# Designing a minibinder against a phage tail protein

The target is a phage tail protein from Paracoccaceae.

Target sequence: MKRSLMRWALTLEGPVSVPDGAGGAIAGWQARGVVHASLEPLTGREALAGAAGVSRVPYRIIVAAAPEGAPSRPGPRDRFRHGTRVFEILAVSAVGAAGQFLECRAIEEVTV

Starting binder sequence: SVKKIIKDFWKKNKNKGMSEEEADELAEKLAKASKKKNEDYIRYYAYSFILFIGNEDPDEFLKYIKELFSQ

In silico complex, binder last:
Amino acid sequence: MKRSLMRWALTLEGPVSVPDGAGGAIAGWQARGVVHASLEPLTGREALAGAAGVSRVPYRIIVAAAPEGAPSRPGPRDRFRHGTRVFEILAVSAVGAAGQFLECRAIEEVTV
Amino acid sequence: SVKKIIKDFWKKNKNKGMSEEEADELAEKLAKASKKKNEDYIRYYAYSFILFIGNEDPDEFLKYIKELFSQ
């Protein structure tokens, strides 16, 4: 029986400081590319928010392993975006017999 | 051609989130990597497409792509 997977194009974003044109800078995010990913929630169901009014849903996100140094290679300071949904990357490890995929452990925070 | 193969597979799977523009860009990148014989990027773009269309059988698709480049 095959796993049920979501397959989405995600925007990979890295942290950046952007000049505001007035001599200051604003912390922000820079798109580095679109990656095609499989996503699987790790809890098996979306939990209702507990005491904090925020649902933190862990995800296993698999992408092809971009070459070292490529803009589309995700790292732990990065995040994925799908529309208004944001997935913060917590850890990245190579998987597959030849290291051809990266497993990204990520968290989506959903306000309730 | 590689571009045609990617676009045909994309059409069969268009409701899985890849836009036509994304499929065109991926097909172009894969074709470029193939002309340069850049195996790292050939594998990267092919595996990216396999995640989109398939059930985690990347070696079968990669064999198909490699056979086309041998012709």

All structures here are predicted, and each binding outcome is computed from them rather than measured.

1. The first mutant changes the binder's Gly17 to Met, Tyr41 to Phe and Tyr47 to Ser. Gly17, in a loop, grazes target Arg7 and Ala9; on helix 3, Tyr41 rests against target Pro67, and Tyr47 against target Gln100 and Phe101. The mutant is a poorer predicted binder than the starting design, which remains the baseline. It has no reliable placement on the target. Losing the Tyr47 ring is a plausible cause, though the mutations cannot be separated.

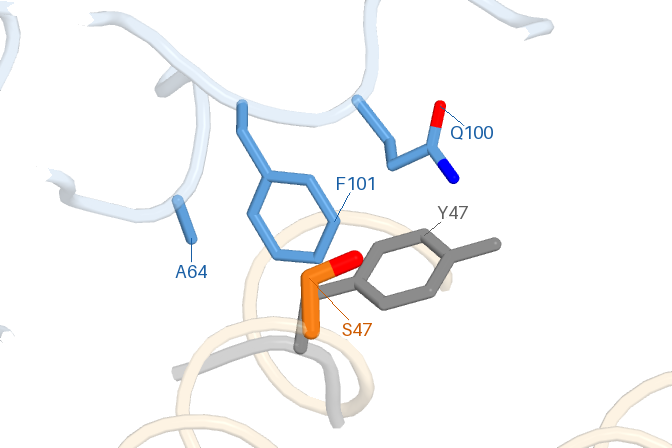
Binder Tyr47 to Ser beside target Ala64, Gln100 and Phe101, with the old side chain gray, the new one orange and target residues blue. Here and below, any dashes link polar atoms that lie close in one sampled model; the discussion ignores those that don't recur across predictions.

2. Binder Lys16 to Glu is paired with Tyr47 to Lys. The loop lysine brushes target Arg7, while the tyrosine lies against target Gln100 and Phe101. The pair is predicted to destabilize the complex greatly and is dropped. The binding geometry becomes uncertain, perhaps because a flexible, charged lysine cannot replace an aromatic face beside target Phe101.

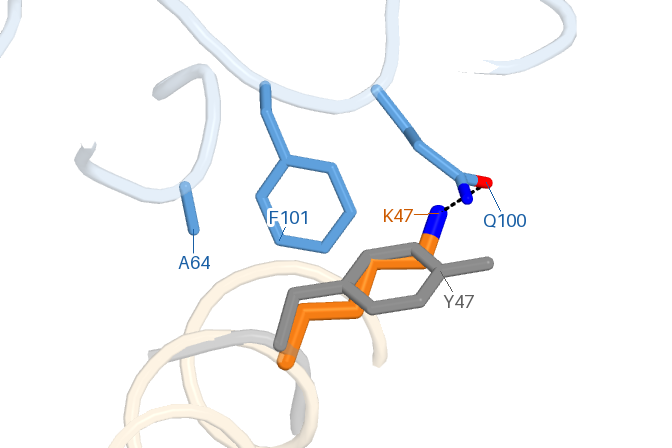
Binder Tyr47 to Lys, with target Ala64, Gln100 and Phe101.

3. This mutant combines binder Gly17 to Lys, Phe52 to Leu and Glu56 to Ile. Gly17 and Phe52 both skim target Arg7, and Glu56 has no lasting partner on the target. A weaker binder is expected, so the baseline stands. No dependable contacts emerge, but a lysine near target Arg7 could bring charge repulsion.

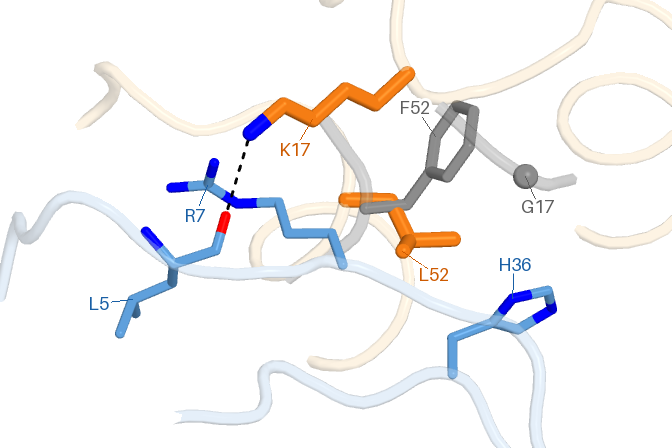
Binder Phe52 to Leu and Gly17 to Lys, with target Leu5, Arg7 and His36.

4. Binder Met18 to Leu comes with Glu22 to Ala. Met18 leans on target His36 from a loop, and Glu22, on helix 2, lightly touches target Ala9 and His36. The result is a poorer predicted binder and is not kept. Its position on the target is unresolved; possibly branched leucine fits the histidine ring less well than flexible methionine.

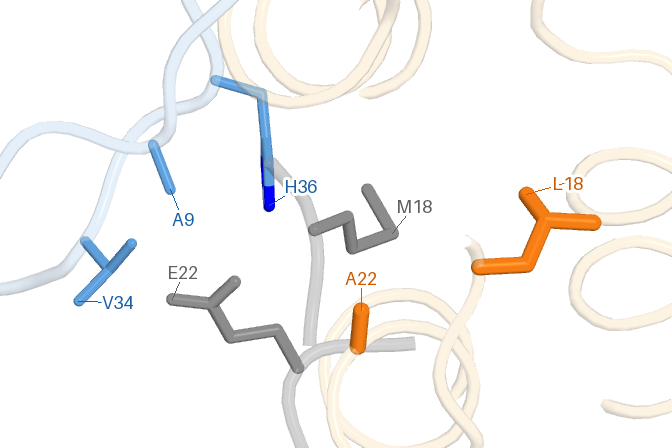
Binder Glu22 to Ala and Met18 to Leu, laid onto the baseline's pose, with target Ala9, Val34 and His36.

5. Binder Ala27 to Gly alters a helix 2 residue with no steady hold on the target. Predicted binding is about the same, and alanine stays. Glycine makes no contact either, so the methyl group seems unimportant to the interface.

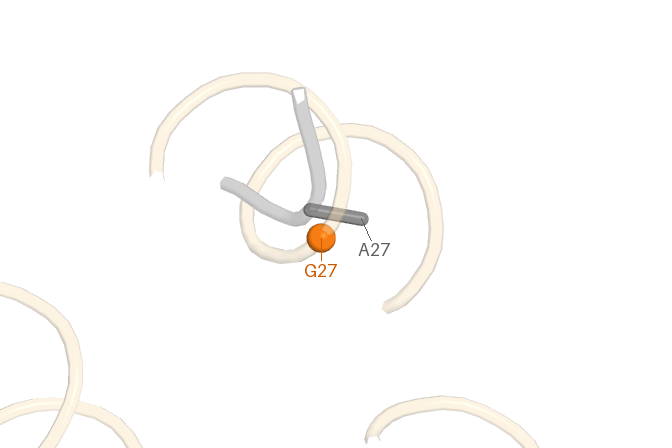
Binder Ala27 to Gly, with no target residue close enough to draw.

6. The binder receives Glu22 to Lys, Tyr41 to Phe and Asn55 to Asp. Glu22 grazes target Ala9 and His36, Tyr41 meets target Pro67, and loop residue Asn55 has no regular contact. This mutant is expected to be a much weaker binder and is discarded. It cannot be placed with confidence, and either the altered charges or the missing hydroxyl could be responsible.

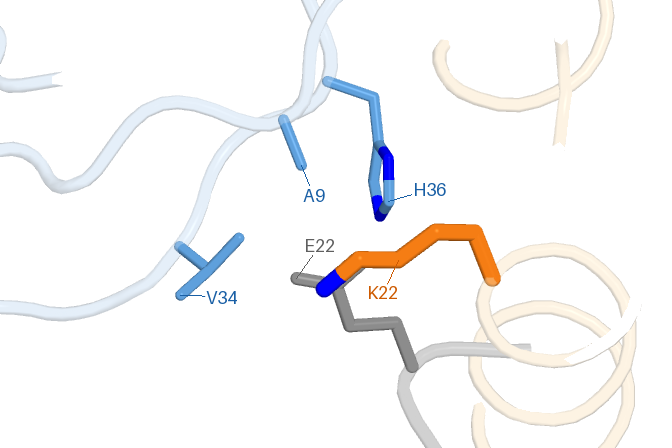
Binder Glu22 to Lys, with target Ala9, Val34 and His36.

7. Binder Leu51 to Ile reshapes a helix 3 residue that nestles against target Ile62, Val63 and Phe101 and makes a backbone hydrogen bond to target Arg7. The predicted stability of the complex hardly changes, so leucine remains. Isoleucine keeps those contacts and adds target Ala37, Ser38 and Ala64. The patch apparently accepts either hydrophobic shape, and extra contacts need not mean a gain.

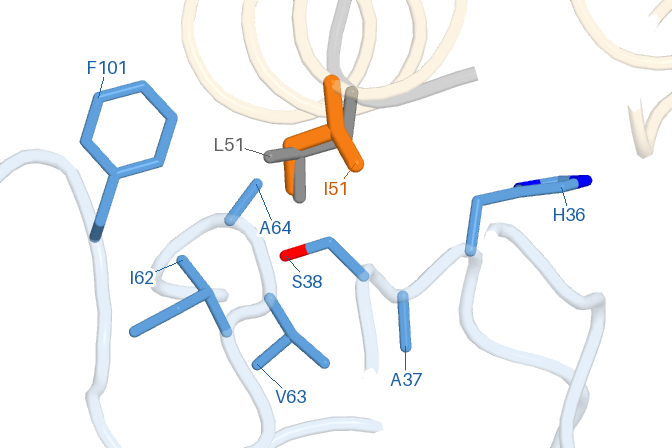
Binder Leu51 to Ile, with target Ala37, Ser38, Ile62, Val63, Ala64 and Phe101.

8. Binder Ile50 to Ala shortens a helix 3 side chain that does not consistently reach the target. The mutation is predicted to stabilize the complex and enters the baseline. Alanine also stays out of contact, so contacts do not explain the gain. Its preference for helices may help the segment carrying binder Tyr47 and Leu51.

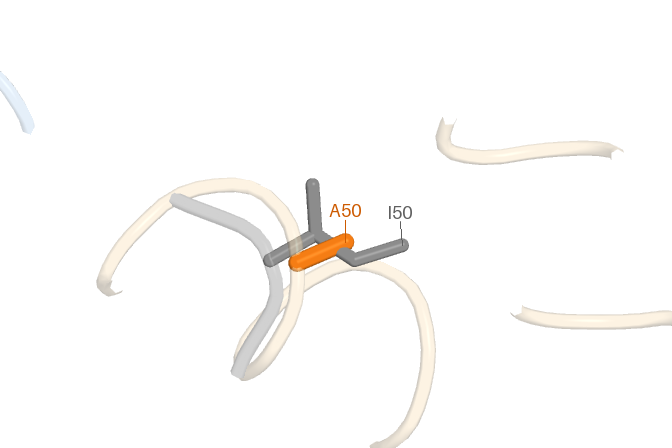
Binder Ile50 to Ala, with no target residue near enough to show.

9. Next come binder Val2 to Ile, Asn55 to Met and Pro58 to Glu. Of the old residues, only Pro58, on helix 4, engages the target, at Phe101. The mutant is a better predicted binder, and all three mutations carry forward. Glu58 still meets target Phe101, while binder Arg43 gains a hydrogen bond to the backbone of target Ala98. That bond may help, but no single mutation can take the credit.

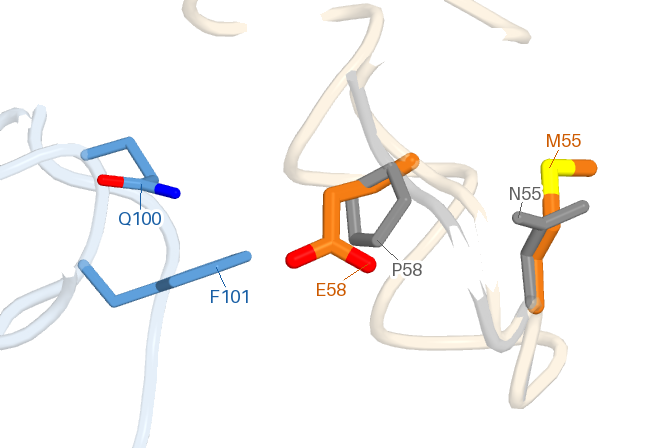
Binder Pro58 to Glu and Asn55 to Met, with target Gln100 and Phe101.

10. Binder Lys36 to Glu accompanies Phe52 to Gly. Lys36, on helix 2, is outside the interface, whereas Phe52, on helix 3, now presses against target Arg7, Trp8 and His36. A stronger binder is expected, and this becomes the baseline. Gly52 only skims target Arg7 and His36, but binder Met18 and Glu22 gain packing against target His36, and binder Leu51 against target Ala37. Removing the ring may let these residues settle closer, although its effect is not isolated.

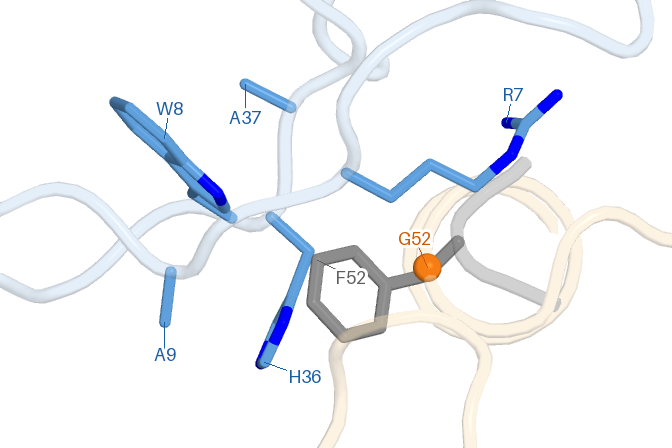
Binder Phe52 to Gly, with target Arg7, Trp8, Ala9, His36 and Ala37.

11. Binder Asp40 to Gly removes a helix 3 side chain resting on target Pro67. Predicted binding is essentially unchanged, and the baseline keeps aspartate. Glycine scarcely reaches the proline, suggesting that this contact contributes little.

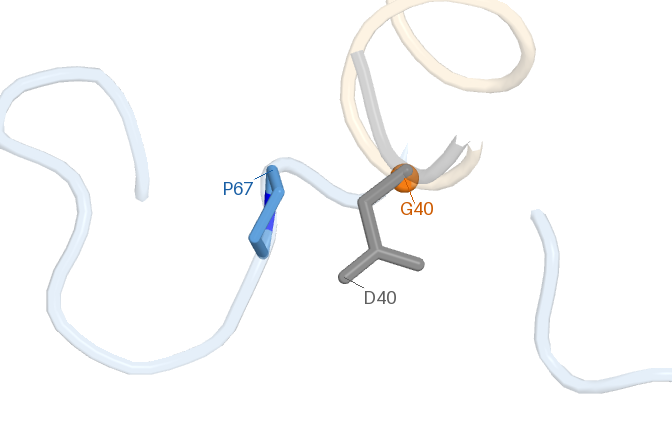
Binder Asp40 to Gly, with target Pro67.

12. Binder Leu62 to Tyr enlarges a helix 4 residue with no persistent target contact. It is predicted to stabilize the complex and is adopted. Tyrosine stays off the target too, but binder Asp59 gains a hydrogen bond to target Gln100, while binder Leu51 loses its packing against target Ala37. The benefit is probably indirect, perhaps through a shift of helix 4.

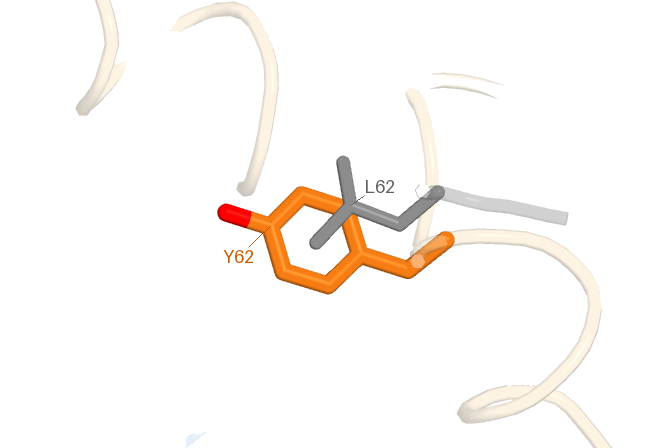
Binder Leu62 to Tyr, with no target residue within drawing range.

13. This mutant carries binder Glu22 to Ile, Tyr41 to Asp and Leu51 to Gln. The old residues contact, respectively, target His36, target Pro67 and the target's Ile62, Val63 and Phe101 patch. It is a far poorer predicted binder and is set aside. No trustworthy arrangement is found, plausibly because polar groups at binder positions 41 and 51 suit their nonpolar partners badly.

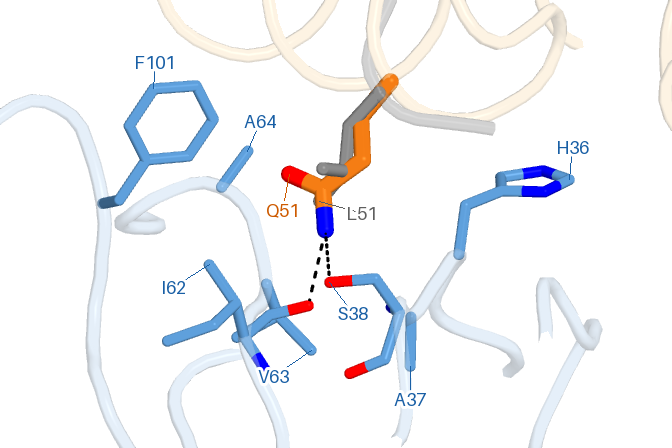
Binder Leu51 to Gln, with target residues including Ile62, Val63 and Phe101.

14. Binder Asn13 to Met joins Asp40 to Gly. Asn13, on helix 1, lacks a steady target partner, and Asp40 sits against target Pro67. The complex is predicted to be about as stable as before, and neither mutation is kept. Met13 finds no partner and Gly40 just brushes the proline, so both positions appear tolerant.

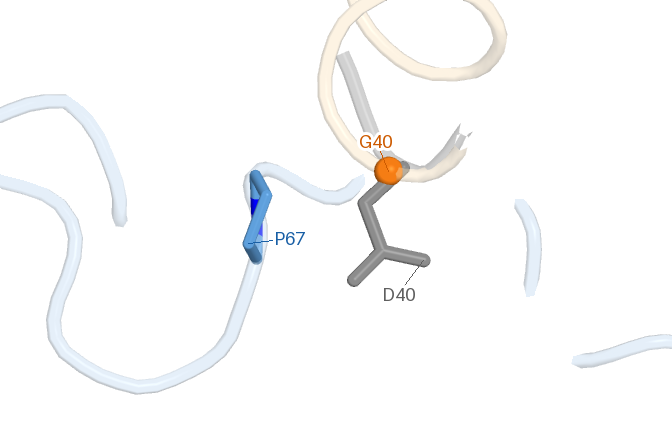
Binder Asp40 to Gly, beside target Pro67.

15. Binder Asp40 to Gly is now tried alone on the baseline containing Tyr62, where the aspartate still meets target Pro67. Expected binding stays level, and the baseline holds. The proline contact fades, and binder Glu58 loses a salt bridge that it makes with target Arg3 in the baseline. That bridge may therefore be dispensable.

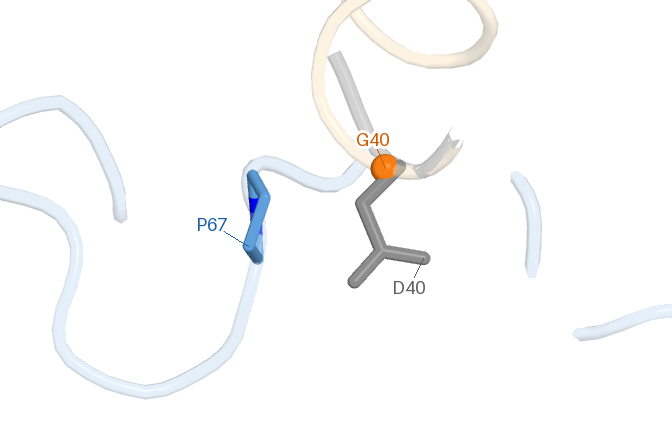
Binder Asp40 to Gly, shown with target Pro67.

16. Binder Asp40 to Asn removes the charge from the same residue against target Pro67. The mutant is neither a better nor a poorer predicted binder and is not adopted. Asparagine preserves the packing, so the charge seems unnecessary.

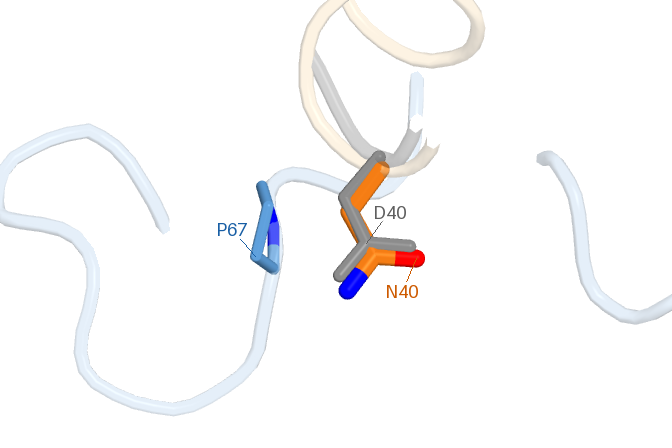
Binder Asp40 to Asn, with target Pro67.

17. The binder takes Met55 to Glu, Glu56 to Asp and Asp59 to Gln. The first two are loop residues without lasting target contacts, while Asp59, on helix 4, hydrogen bonds to target Gln100. Together the mutations are predicted to destabilize the complex severely, and they are rejected. The loop residues remain out of contact, and Gln59 merely grazes target Ala98 and Gln100. The lost bond is a likely contributor, though the loop changes may matter too.

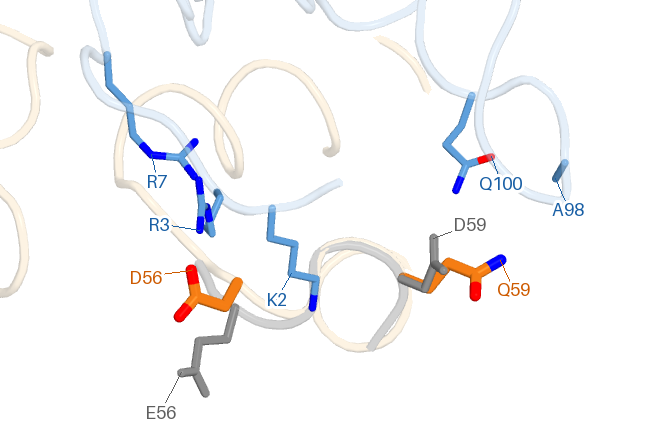
Binder Asp59 to Gln and Glu56 to Asp, with target Lys2, Arg3, Arg7, Ala98 and Gln100.

18. Binder Leu51 to Gln is combined with Gly52 to Glu and Gly54 to Tyr. Leu51 covers target Ile62, Val63 and Phe101; both glycines lightly touch target Arg7, and Gly52 also target His36. A much weaker binder is expected, leaving the baseline in place. No convincing binding mode remains. A polar amide on the hydrophobic patch, crowding where the glycines were, or both could explain this.

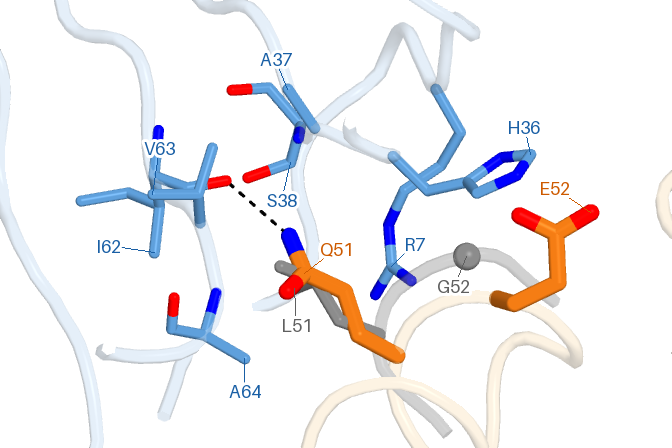
Binder Leu51 to Gln and Gly52 to Glu, with target residues including Arg7, His36, Ile62 and Val63.

The best design carries Val2 to Ile, Lys36 to Glu, Ile50 to Ala, Phe52 to Gly, Asn55 to Met, Pro58 to Glu and Leu62 to Tyr. It is a far better predicted binder than the start, with a confidently modelled interface.

Final binder sequence: SIKKIIKDFWKKNKNKGMSEEEADELAEKLAKASKEKNEDYIRYYAYSFALGIGMEDEDEFYKYIKELFSQ

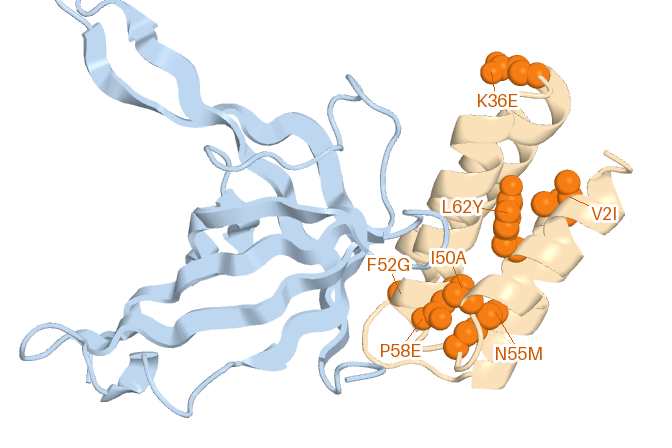
The final complex, with the target pale blue, the binder pale orange and side chains that differ from the start as orange spheres.

For this target, the predictions favor an aromatic and hydrophobic face on binder helix 3. Binder Tyr41 meets target Pro67, Tyr44 spans target Ala64 through Pro67, and Tyr47 lies against target Gln100 and Phe101. Leucine or isoleucine at binder position 51 covers target Ile62, Val63 and Phe101, with a backbone hydrogen bond to target Arg7. Around this core, binder Met18, Glu22 and Leu26 pack against target His36, and the binder's acidic Glu58 and Asp59 pair with target Arg3 and Gln100, respectively.

The predictions also favor alanine at binder position 50, tyrosine at 62 and, less certainly, glycine at 52, while position 40 accepts aspartate, asparagine or glycine. They disfavor designs with serine or lysine at 47, glutamine at 51 or 59, or replacements at 18, 22 or 41, although each of these warnings comes from mutants carrying several mutations at once.